# A minibinder against a PAAR motif-containing protein

## The covered surface

The surface that the binder covered on its target, a PAAR motif-containing protein, consisted of an exposed strand edge and neighbouring loops bearing aromatic and other nonpolar side chains. None of the binders described here was made or assayed, and all structures and binding effects were predicted.

Target sequence: MSKQAINETTHLFATIGARTERGGKVTRVSTNATVDDLGLAVVGDIVAYEDGTEATIVDGAGFAAMWGNRPVALVGSHLSNGDRIVTAAQDAFGITVRDGEEIPGLFDSAYSPTLADAVRTGDGRA

Starting minibinder, 80 residues: SYYDGVEIEVYRNEDGSPDSFVTVVIRKGDSELSMILSNEEAEMLADFLARNSRGYRPDMREEAARELLRRIRRILYGLQ

Predicted structure:
Amino acid sequence: MSKQAINETTHLFATIGARTERGGKVTRVSTNATVDDLGLAVVGDIVAYEDGTEATIVDGAGFAAMWGNRPVALVGSHLSNGDRIVTAAQDAFGITVRDGEEIPGLFDSAYSPTLADAVRTGDGRA
Amino acid sequence: SYYDGVEIEVYRNEDGSPDSFVTVVIRKGDSELSMILSNEEAEMLADFLARNSRGYRPDMREEAARELLRRIRRILYGLQ
């Protein structure tokens, strides 16, 4: 059996300027949010490469952080081409997950908020 | 601010435009997260904060998220 300890993992928010394992950079975002003037990225936003190709961010924070109906992108988020975000451009903001805590949709490209969440004023997603 | 290095400002756009905007600024040390939200988006942010703080420790960050949620709700629902 695994030993149980209280540990936390912080997944930093990805912004414009975040870098990927295969040399991409987050270049276009669709939010009106910034961290230190760098646009906050969400699932669906664009990573560009030096050769002119692009990929999209396909997973993120799930239920823990959303902009509308799209999860916020994180260090660790995967891209449509199999690449992954590995370096944040900021180190102050993210989500922190304790061992044993379940975050619906975390790093899950199939995640979709429920209809009930979509219609609630305090819990809705547009 | 009192939130252990986290300062939260929430205010409504004063120019009376047909689509009111809520501005939220969160400062942590030398860093700043800034968001400009419609009323609908501000309701969604309240939901983000509730979910983001769930199961989280330490107490100070949870308290800051709760305060921001309370401030956003006051602006959205006019409970001042």
């Amino acid at each position: 059996m695994s030993k149980q300890a209280i540990n936390e993992t912080t997944h930093l928010f990805a912004t414009i300027g975040a870098r990927t394992e295969r040399g991409g950079k987050v270049t276009r975002v669709s939010t009106n949010a910034t961290v230190d003037d760098l646009g906050l990225a969400v699932v669906g936003d664009i990573v560009a490469y030096e050769d002119g190709t692009e990929a999209t961010i396909v997973d993120g924070a799930g239920f823990a952080a959303m902009w509308g109906n799209r999860p916020v992108a994180l260090v660790g988020s995967h891209l449509s081409n199999g690449d992954r975000i590995v370096t944040a451009a900021q180190d102050a903001f993210g989500i922190t997950v304790r061992d044993g805590e379940e975050i619906p949709g975390l790093f899950d490209s199939a995640y979709s908020p429920t209809l009930a969440d979509a219609v609630r004023t305090g819990d809705g997603r547009a | 601010s009192y939130y252990d290095g986290v300062e939260i400002e929430v205010y409504r756009n004063e120019d009376g435009s047909p689509d009111s905007f809520v501005t939220v600024v969160i400062r942590k040390g030398d860093s700043e997260l800034s968001m400009i939200l419609s009323n609908e988006e501000a309701e969604m942010l309240a939901d983000f904060l509730a979910r983001n703080s769930r199961g989280y420790r330490p107490d100070m960050r949870e308290e800051a998220a709760r305060e921001l949620l309370r401030r956003i709700r006051r602006i959205l629902y006019g409970l001042q």

In the starting model, the binder's third strand lay along this edge, with Glu32, Ser34 and Ile36 forming backbone hydrogen bonds to target Asp36, Thr34 and Asn32, respectively. Binder Ile26, Lys28 and Leu33 gathered around target Phe93, while binder Met35 and Leu37 rested against target Trp67. The binder's first helix covered the target segment from Phe63 to Gly68.

At each step, a script introduced mutations into the best design so far, termed the reference, and the variant was compared with it.

## The third strand and its surroundings

In step 1, the predicted verdict on p.Leu33Gln with p.Arg61His was that binding worsened, and the starting design remained the reference. Binder Leu33 had sat against target Val35 and Phe93, whereas Arg61, in the second helix, had no lasting contact. The variant could not be placed reliably. A polar amide plausibly suited this nonpolar patch poorly, although the mutations were not examined separately.

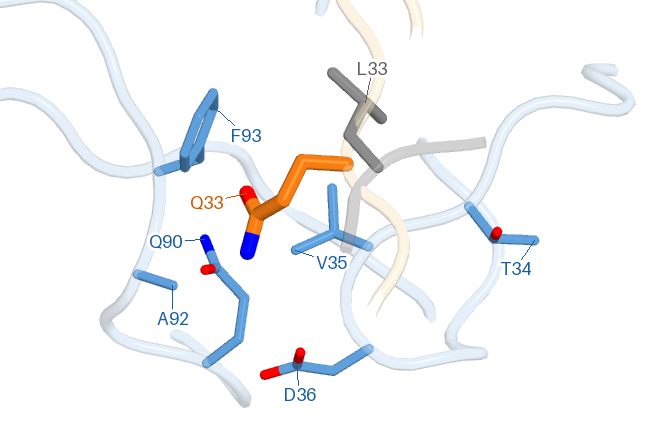
Binder p.Leu33Gln near target Val35 and Phe93, with the old side chain in gray, the new one in orange and target residues in blue. These views use one predicted model apiece and draw its polar contacts as dashes; the text counts only contacts that most of the models share.

Step 2 combined p.Leu33Ile and p.Glu40Ile, giving a binder predicted to be about equivalent, which was not retained. In a shifted pose, Ile33 still met target Val35 and Phe93 and also reached Phe13. Binder position 40, in the first helix, had no steady partner before or after. Isoleucine apparently preserved the hydrophobic character of leucine well enough.

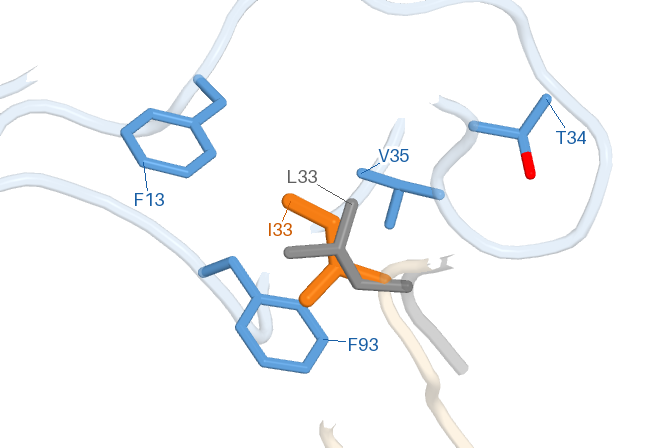
Binder p.Leu33Ile beside target Phe13, Val35 and Phe93.

Modelling p.Leu33Thr with p.Ser34Trp in step 3 suggested poorer binding, and both were discarded. Binder Leu33 had covered target Val35 and Phe93, and binder Ser34 had paired with target Thr34, but no dependable complex emerged for the variant. The smaller, more polar threonine may have covered the patch inadequately, or the bulky tryptophan may have disturbed the pairing.

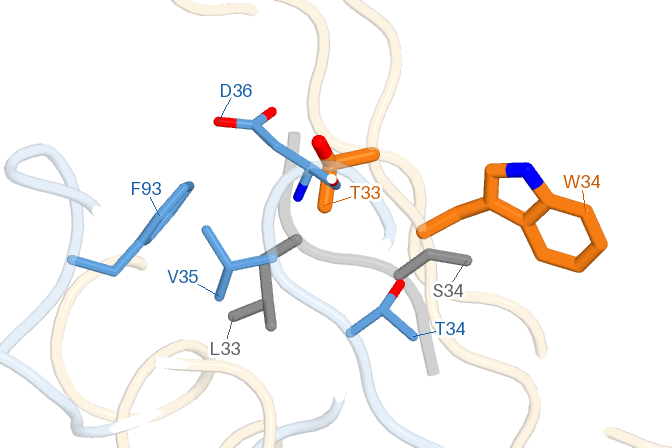
Binder p.Ser34Trp and p.Leu33Thr, overlaid on the earlier pose, near target Thr34, Val35 and Phe93.

Introduced into the reference in step 4, p.Ser31Tyr and p.Asp47Ser impaired predicted binding and were dropped. Binder Ser31, on the third strand, had formed a hydrogen bond with target Asp36, while Asp47, in the first helix, had no stable contact. The variant's position was uncertain. Tyrosine carries its hydroxyl much farther from the backbone than serine does, so it probably could not reproduce that bond.

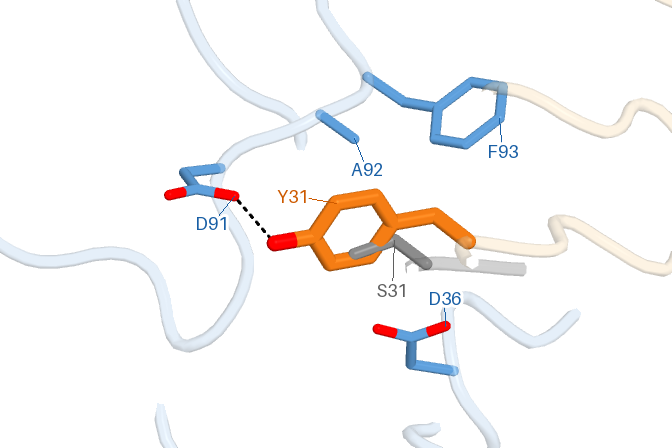
Binder p.Ser31Tyr with target Asp36, Ala92 and Phe93.

Following p.Ile26Phe and p.Leu33Arg in step 5, computed binding was reduced, and the reference stood. Binder Ile26, on the second strand, had shared target Phe93 with Leu33. No trustworthy arrangement was found for their replacements. Burying an arginine charge against nonpolar groups would be costly, although crowding by the new phenylalanine could also have contributed.

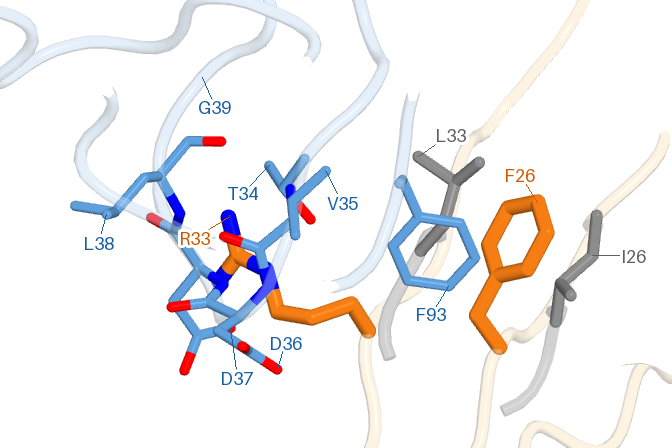
Binder p.Leu33Arg and p.Ile26Phe, overlaid on the earlier pose, near target Val35, Asp36 and Phe93.

For p.Glu32Thr with p.Glu43Val in step 6, the predicted verdict was roughly steady binding, so neither was adopted. The pose shifted, but binder Thr32 kept the backbone hydrogen bonds to target Asp36, and helix position 43 remained without a regular contact. Because the pairing used the binder's main chain, it presumably did not require glutamate.

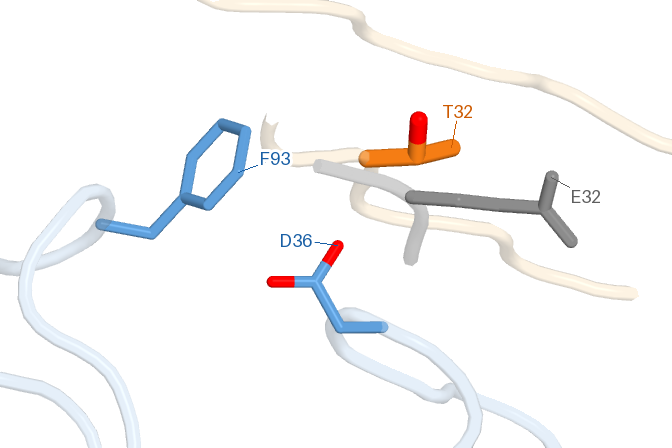
Binder p.Glu32Thr beside target Asp36 and Phe93.

The step 7 variant, carrying p.Ser31Phe and p.Glu41Tyr, was predicted to be an impaired binder and was set aside. Binder Ser31 had bonded to target Asp36, and Glu41, in the first helix, had only grazed target Trp67. The new contacts could not be established. Phenylalanine has no side-chain hydrogen-bond donor, and the result was again consistent with a preference for a small polar residue at position 31.

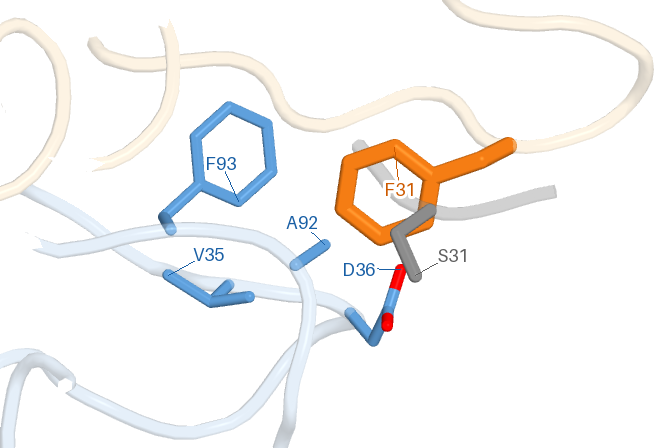
Binder p.Ser31Phe, overlaid on the earlier pose, near target Asp36 and Phe93.

## The first helix and the strand edge

Evaluation of p.Glu41Phe with p.Phe48His in step 8 suggested essentially unchanged binding in the model, and the reference was kept. The binder adopted a different pose, in which position 41 lost its faint contact with target Trp67. Binder Phe48 had lain against target Ala65 and Met66, whereas His48 merely brushed target Arg120. The phenylalanine's packing therefore seemed dispensable, though the rearrangement complicated that reading.

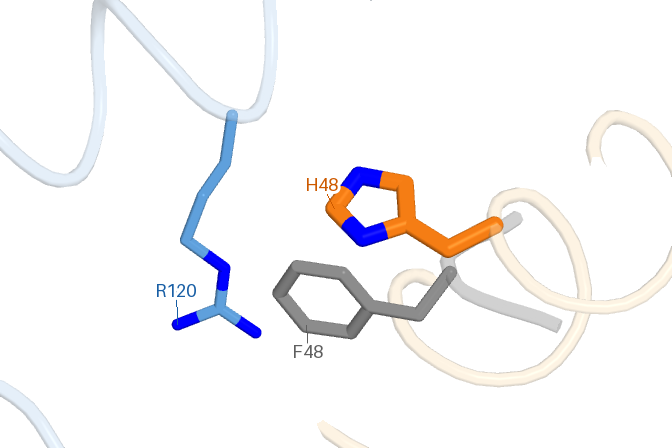
Binder p.Phe48His near target Arg120, with the old binder overlaid on the new pose.

Placed in the reference in step 9, p.Glu43Gln and p.Arg51Trp did not appreciably alter predicted binding and were not carried forward. In the first helix, binder Arg51 had leaned on target Phe63, while Trp51 met target Arg125 in a shifted pose. Position 43 still had no consistent partner. One contact may simply have compensated for the other.

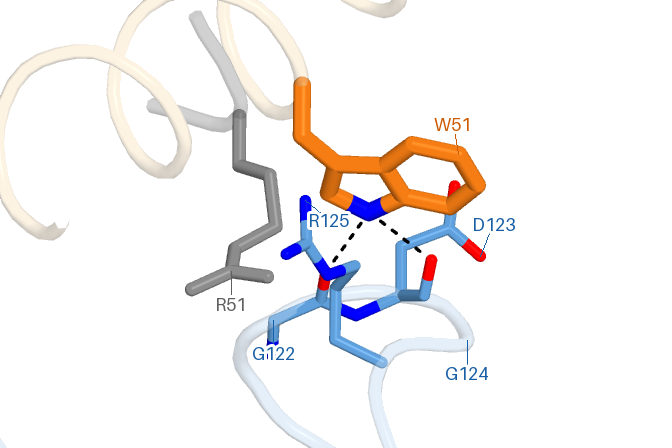
Binder p.Arg51Trp near target Asp123 and Arg125, with the old binder overlaid on the new pose.

After p.Ser31Trp and p.Glu41Ile in step 10, modelled binding was reduced, and the pair was rejected. With no reliable placement, neither the bond from binder Ser31 to target Asp36 nor the light touch of position 41 on target Trp67 could be traced. Every aromatic replacement of Ser31 had now accompanied a decline, which implicated bulk or the loss of the serine hydroxyl without isolating either.

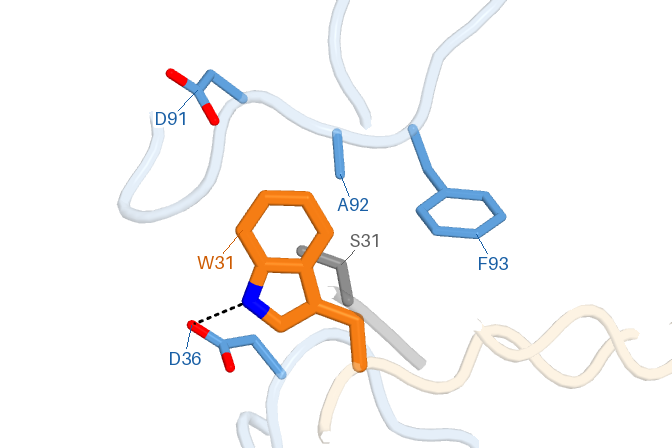
Binder p.Ser31Trp with target Asp36, Ala92 and Phe93.

In step 11, the computed verdict on p.Leu33His with p.Phe48Met was worsened binding, leaving the reference in place. Binder Leu33 had engaged target Val35 and Phe93, and binder Phe48 target Ala65 and Met66, but the variant's binding mode was unresolved. Since replacement of Phe48 had been tolerated in step 8, the polar imidazole at position 33 was the likelier cause.

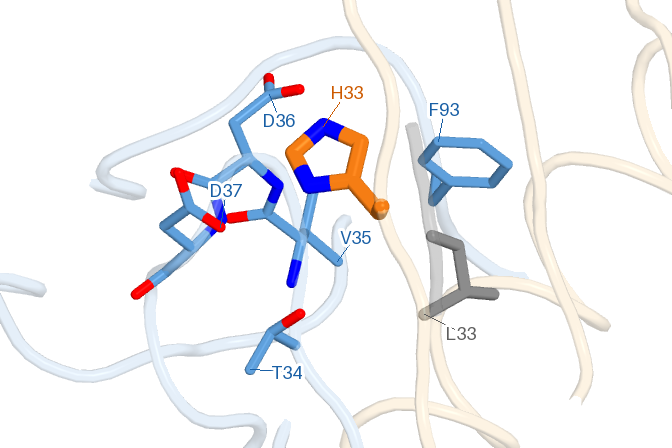
Binder p.Leu33His, overlaid on the earlier pose, near target Val35 and Phe93.

Step 12 paired p.Leu33Gln with p.Arg51Glu and yielded a binder predicted to be impaired, which was discarded. The model offered no secure geometry to replace the contacts of binder Leu33 with target Val35 and Phe93, or of binder Arg51 with target Phe63. Glutamine had now fared poorly with different partners, pointing to polarity at position 33, although the charge reversal at position 51 might have added a penalty.

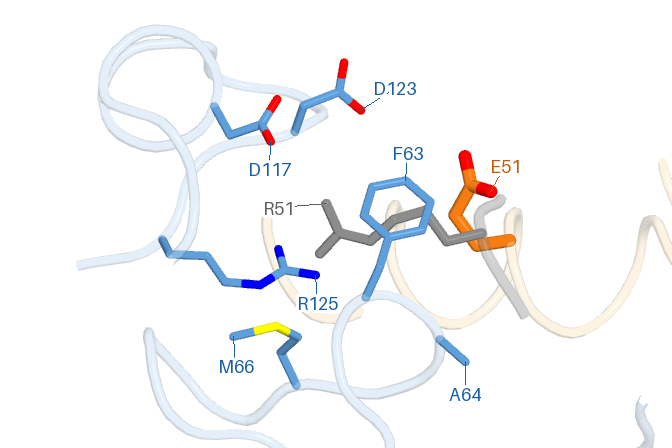
Binder p.Arg51Glu, overlaid on the earlier pose, near target Phe63, Asp117 and Asp123.

## The paired strand, the helices and their connecting loop

Calculations on p.Glu32His with p.Gly55Trp in step 13 suggested little change in binding, and neither was kept. In a different pose, binder His32 preserved the backbone bonds to target Asp36 and added hydrogen bonding and packing with that residue. In the binder's loop, Gly55 had skimmed target Glu101, whereas Trp55 found no stable partner. The added contacts thus brought no evident net benefit.

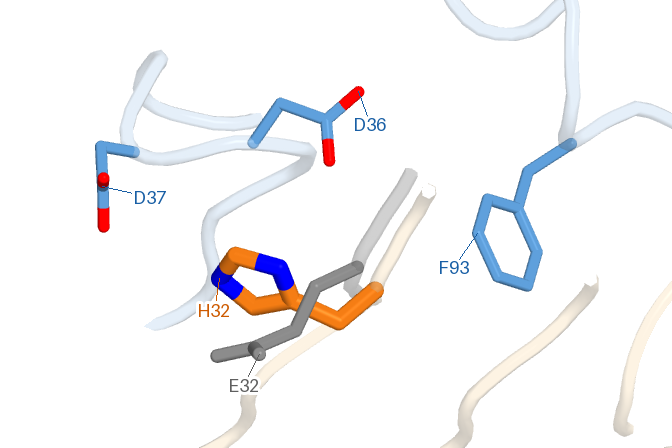
Binder p.Glu32His beside target Asp36, Asp37 and Phe93.

Substituted into the reference in step 14, p.Ser34Glu and p.Phe48Asn greatly boosted predicted binding, and this variant became the reference. Binder Glu34 retained the backbone bond to target Thr34. Asn48 only lightly touched target Phe63 and Met66, where Phe48 had rested on Ala65 and Met66. As the pose shifted, binder Ile36 gained packing against target Asn32, and binder Leu33 lost its packing against target Val35.

These contacts did not readily explain so large a gain. A smaller residue at position 48 may have let the binder settle differently, but neither mutation could be credited alone.

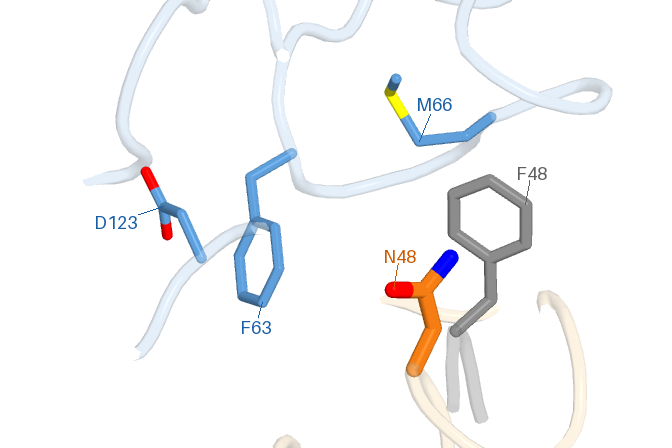
Binder p.Phe48Asn near target Phe63 and Met66, with the old binder overlaid on the new pose.

Following p.Ser53Pro and p.Pro58Arg in step 15, predicted binding was enhanced, and both joined the reference. Binder loop position 53 had no persistent contact as either residue. In the second helix, Pro58 had grazed target Gly94, whereas Arg58 brushed target Thr96 and Glu101. Proline may have stiffened the loop, and arginine may have been attracted to the glutamate, but such marginal contacts left the cause open.

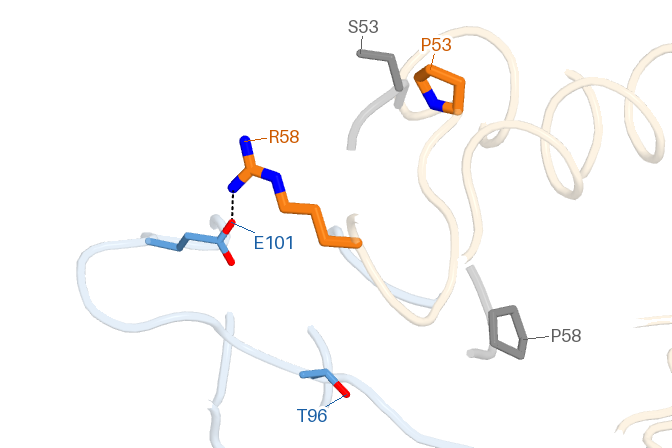
Binder p.Pro58Arg and p.Ser53Pro with target Thr96 and Glu101, the old binder overlaid on the new pose.

For p.Ile26Phe with p.Arg51Ser in step 16, the predicted verdict was worsened binding, and the step 15 design remained the reference. Binder Phe26 pressed against target Phe93, which Ile26 had only skirted in that design. Binder Arg51 had made glancing contacts with target Phe63, Asp117, Thr121 and Arg125, whereas Ser51 just reached Arg120. The pose shifted, restoring the contact of binder Leu33 with target Val35 but removing the packing of binder Asn48 on target Met66, which the reference had by then acquired. The larger ring may have displaced the binder, or serine may have supported the helix less well.

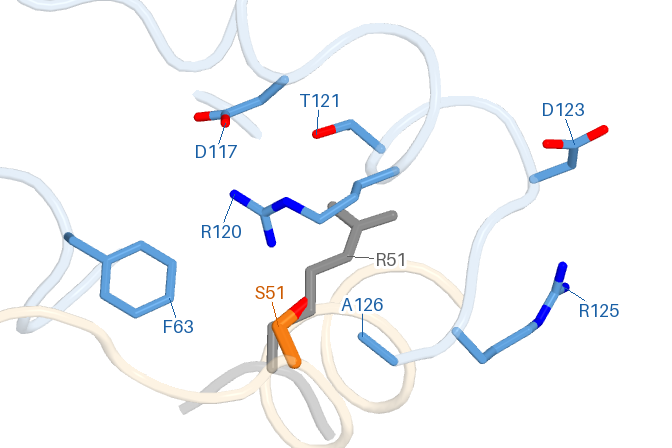
Binder p.Arg51Ser with target Phe63, Asp117, Arg120, Thr121 and Arg125.

The step 17 variant, with p.Glu32Arg and p.Arg51Asn, was predicted to be a roughly equivalent binder and was not adopted. Despite the reversed charge, binder Arg32 kept the backbone bonds to target Asp36, again suggesting that the main chain mattered most there. Binder Asn51 retained only a slight contact with target Phe63, so the longer reach of arginine appeared unnecessary.

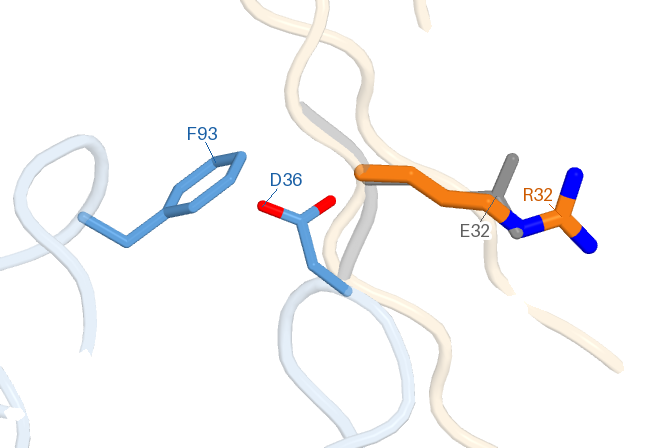
Binder p.Glu32Arg beside target Asp36 and Phe93.

## The interface as a whole

The best design was that of step 15, which carried p.Ser34Glu, p.Phe48Asn, p.Ser53Pro and p.Pro58Arg. It was predicted to bind far better than the starting design, and its interface was modelled with confidence.

Final sequence: SYYDGVEIEVYRNEDGSPDSFVTVVIRKGDSELEMILSNEEAEMLADNLARNPRGYRRDMREEAARELLRRIRRILYGLQ

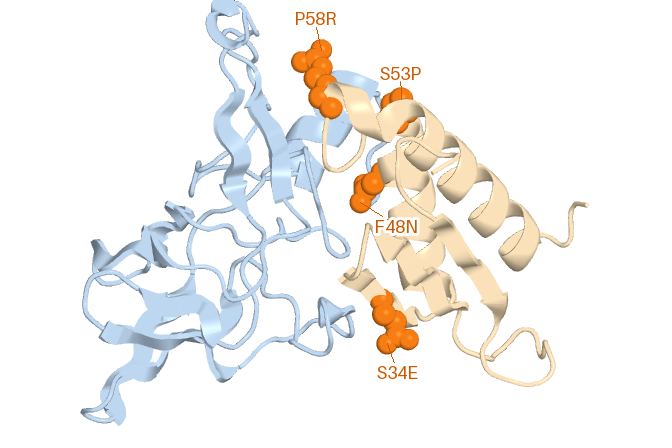
The final complex, with the target in pale blue, the binder in pale orange and side chains that differ from the start as orange spheres.

The predictions favored a binder that paired its backbone at positions 32, 34 and 36 with target Asp36, Thr34 and Asn32, and position 32 accepted varied side chains. Around this pairing, the best model placed an aliphatic residue at position 33 against target Phe93, alongside Lys28, which also bonded to the backbone of target Ala92. A small hydrogen-bonding serine at position 31 met target Asp36. Nonpolar Met35 and Leu37 covered target Trp67, and binder Met44 lay on target Gly68 and Asn69, although these residues and Lys28 were never varied. Binder Glu41, Asn48 and Asn52 completed the interface at target Trp67, Met66 and Phe63, respectively.

The predictions also favored binder Glu34 together with Asn48, and Pro53 together with Arg58, each supported only as a pair. They disfavored variants with polar or charged residues at position 33, aromatic residues at position 31 and, less clearly, phenylalanine at position 26.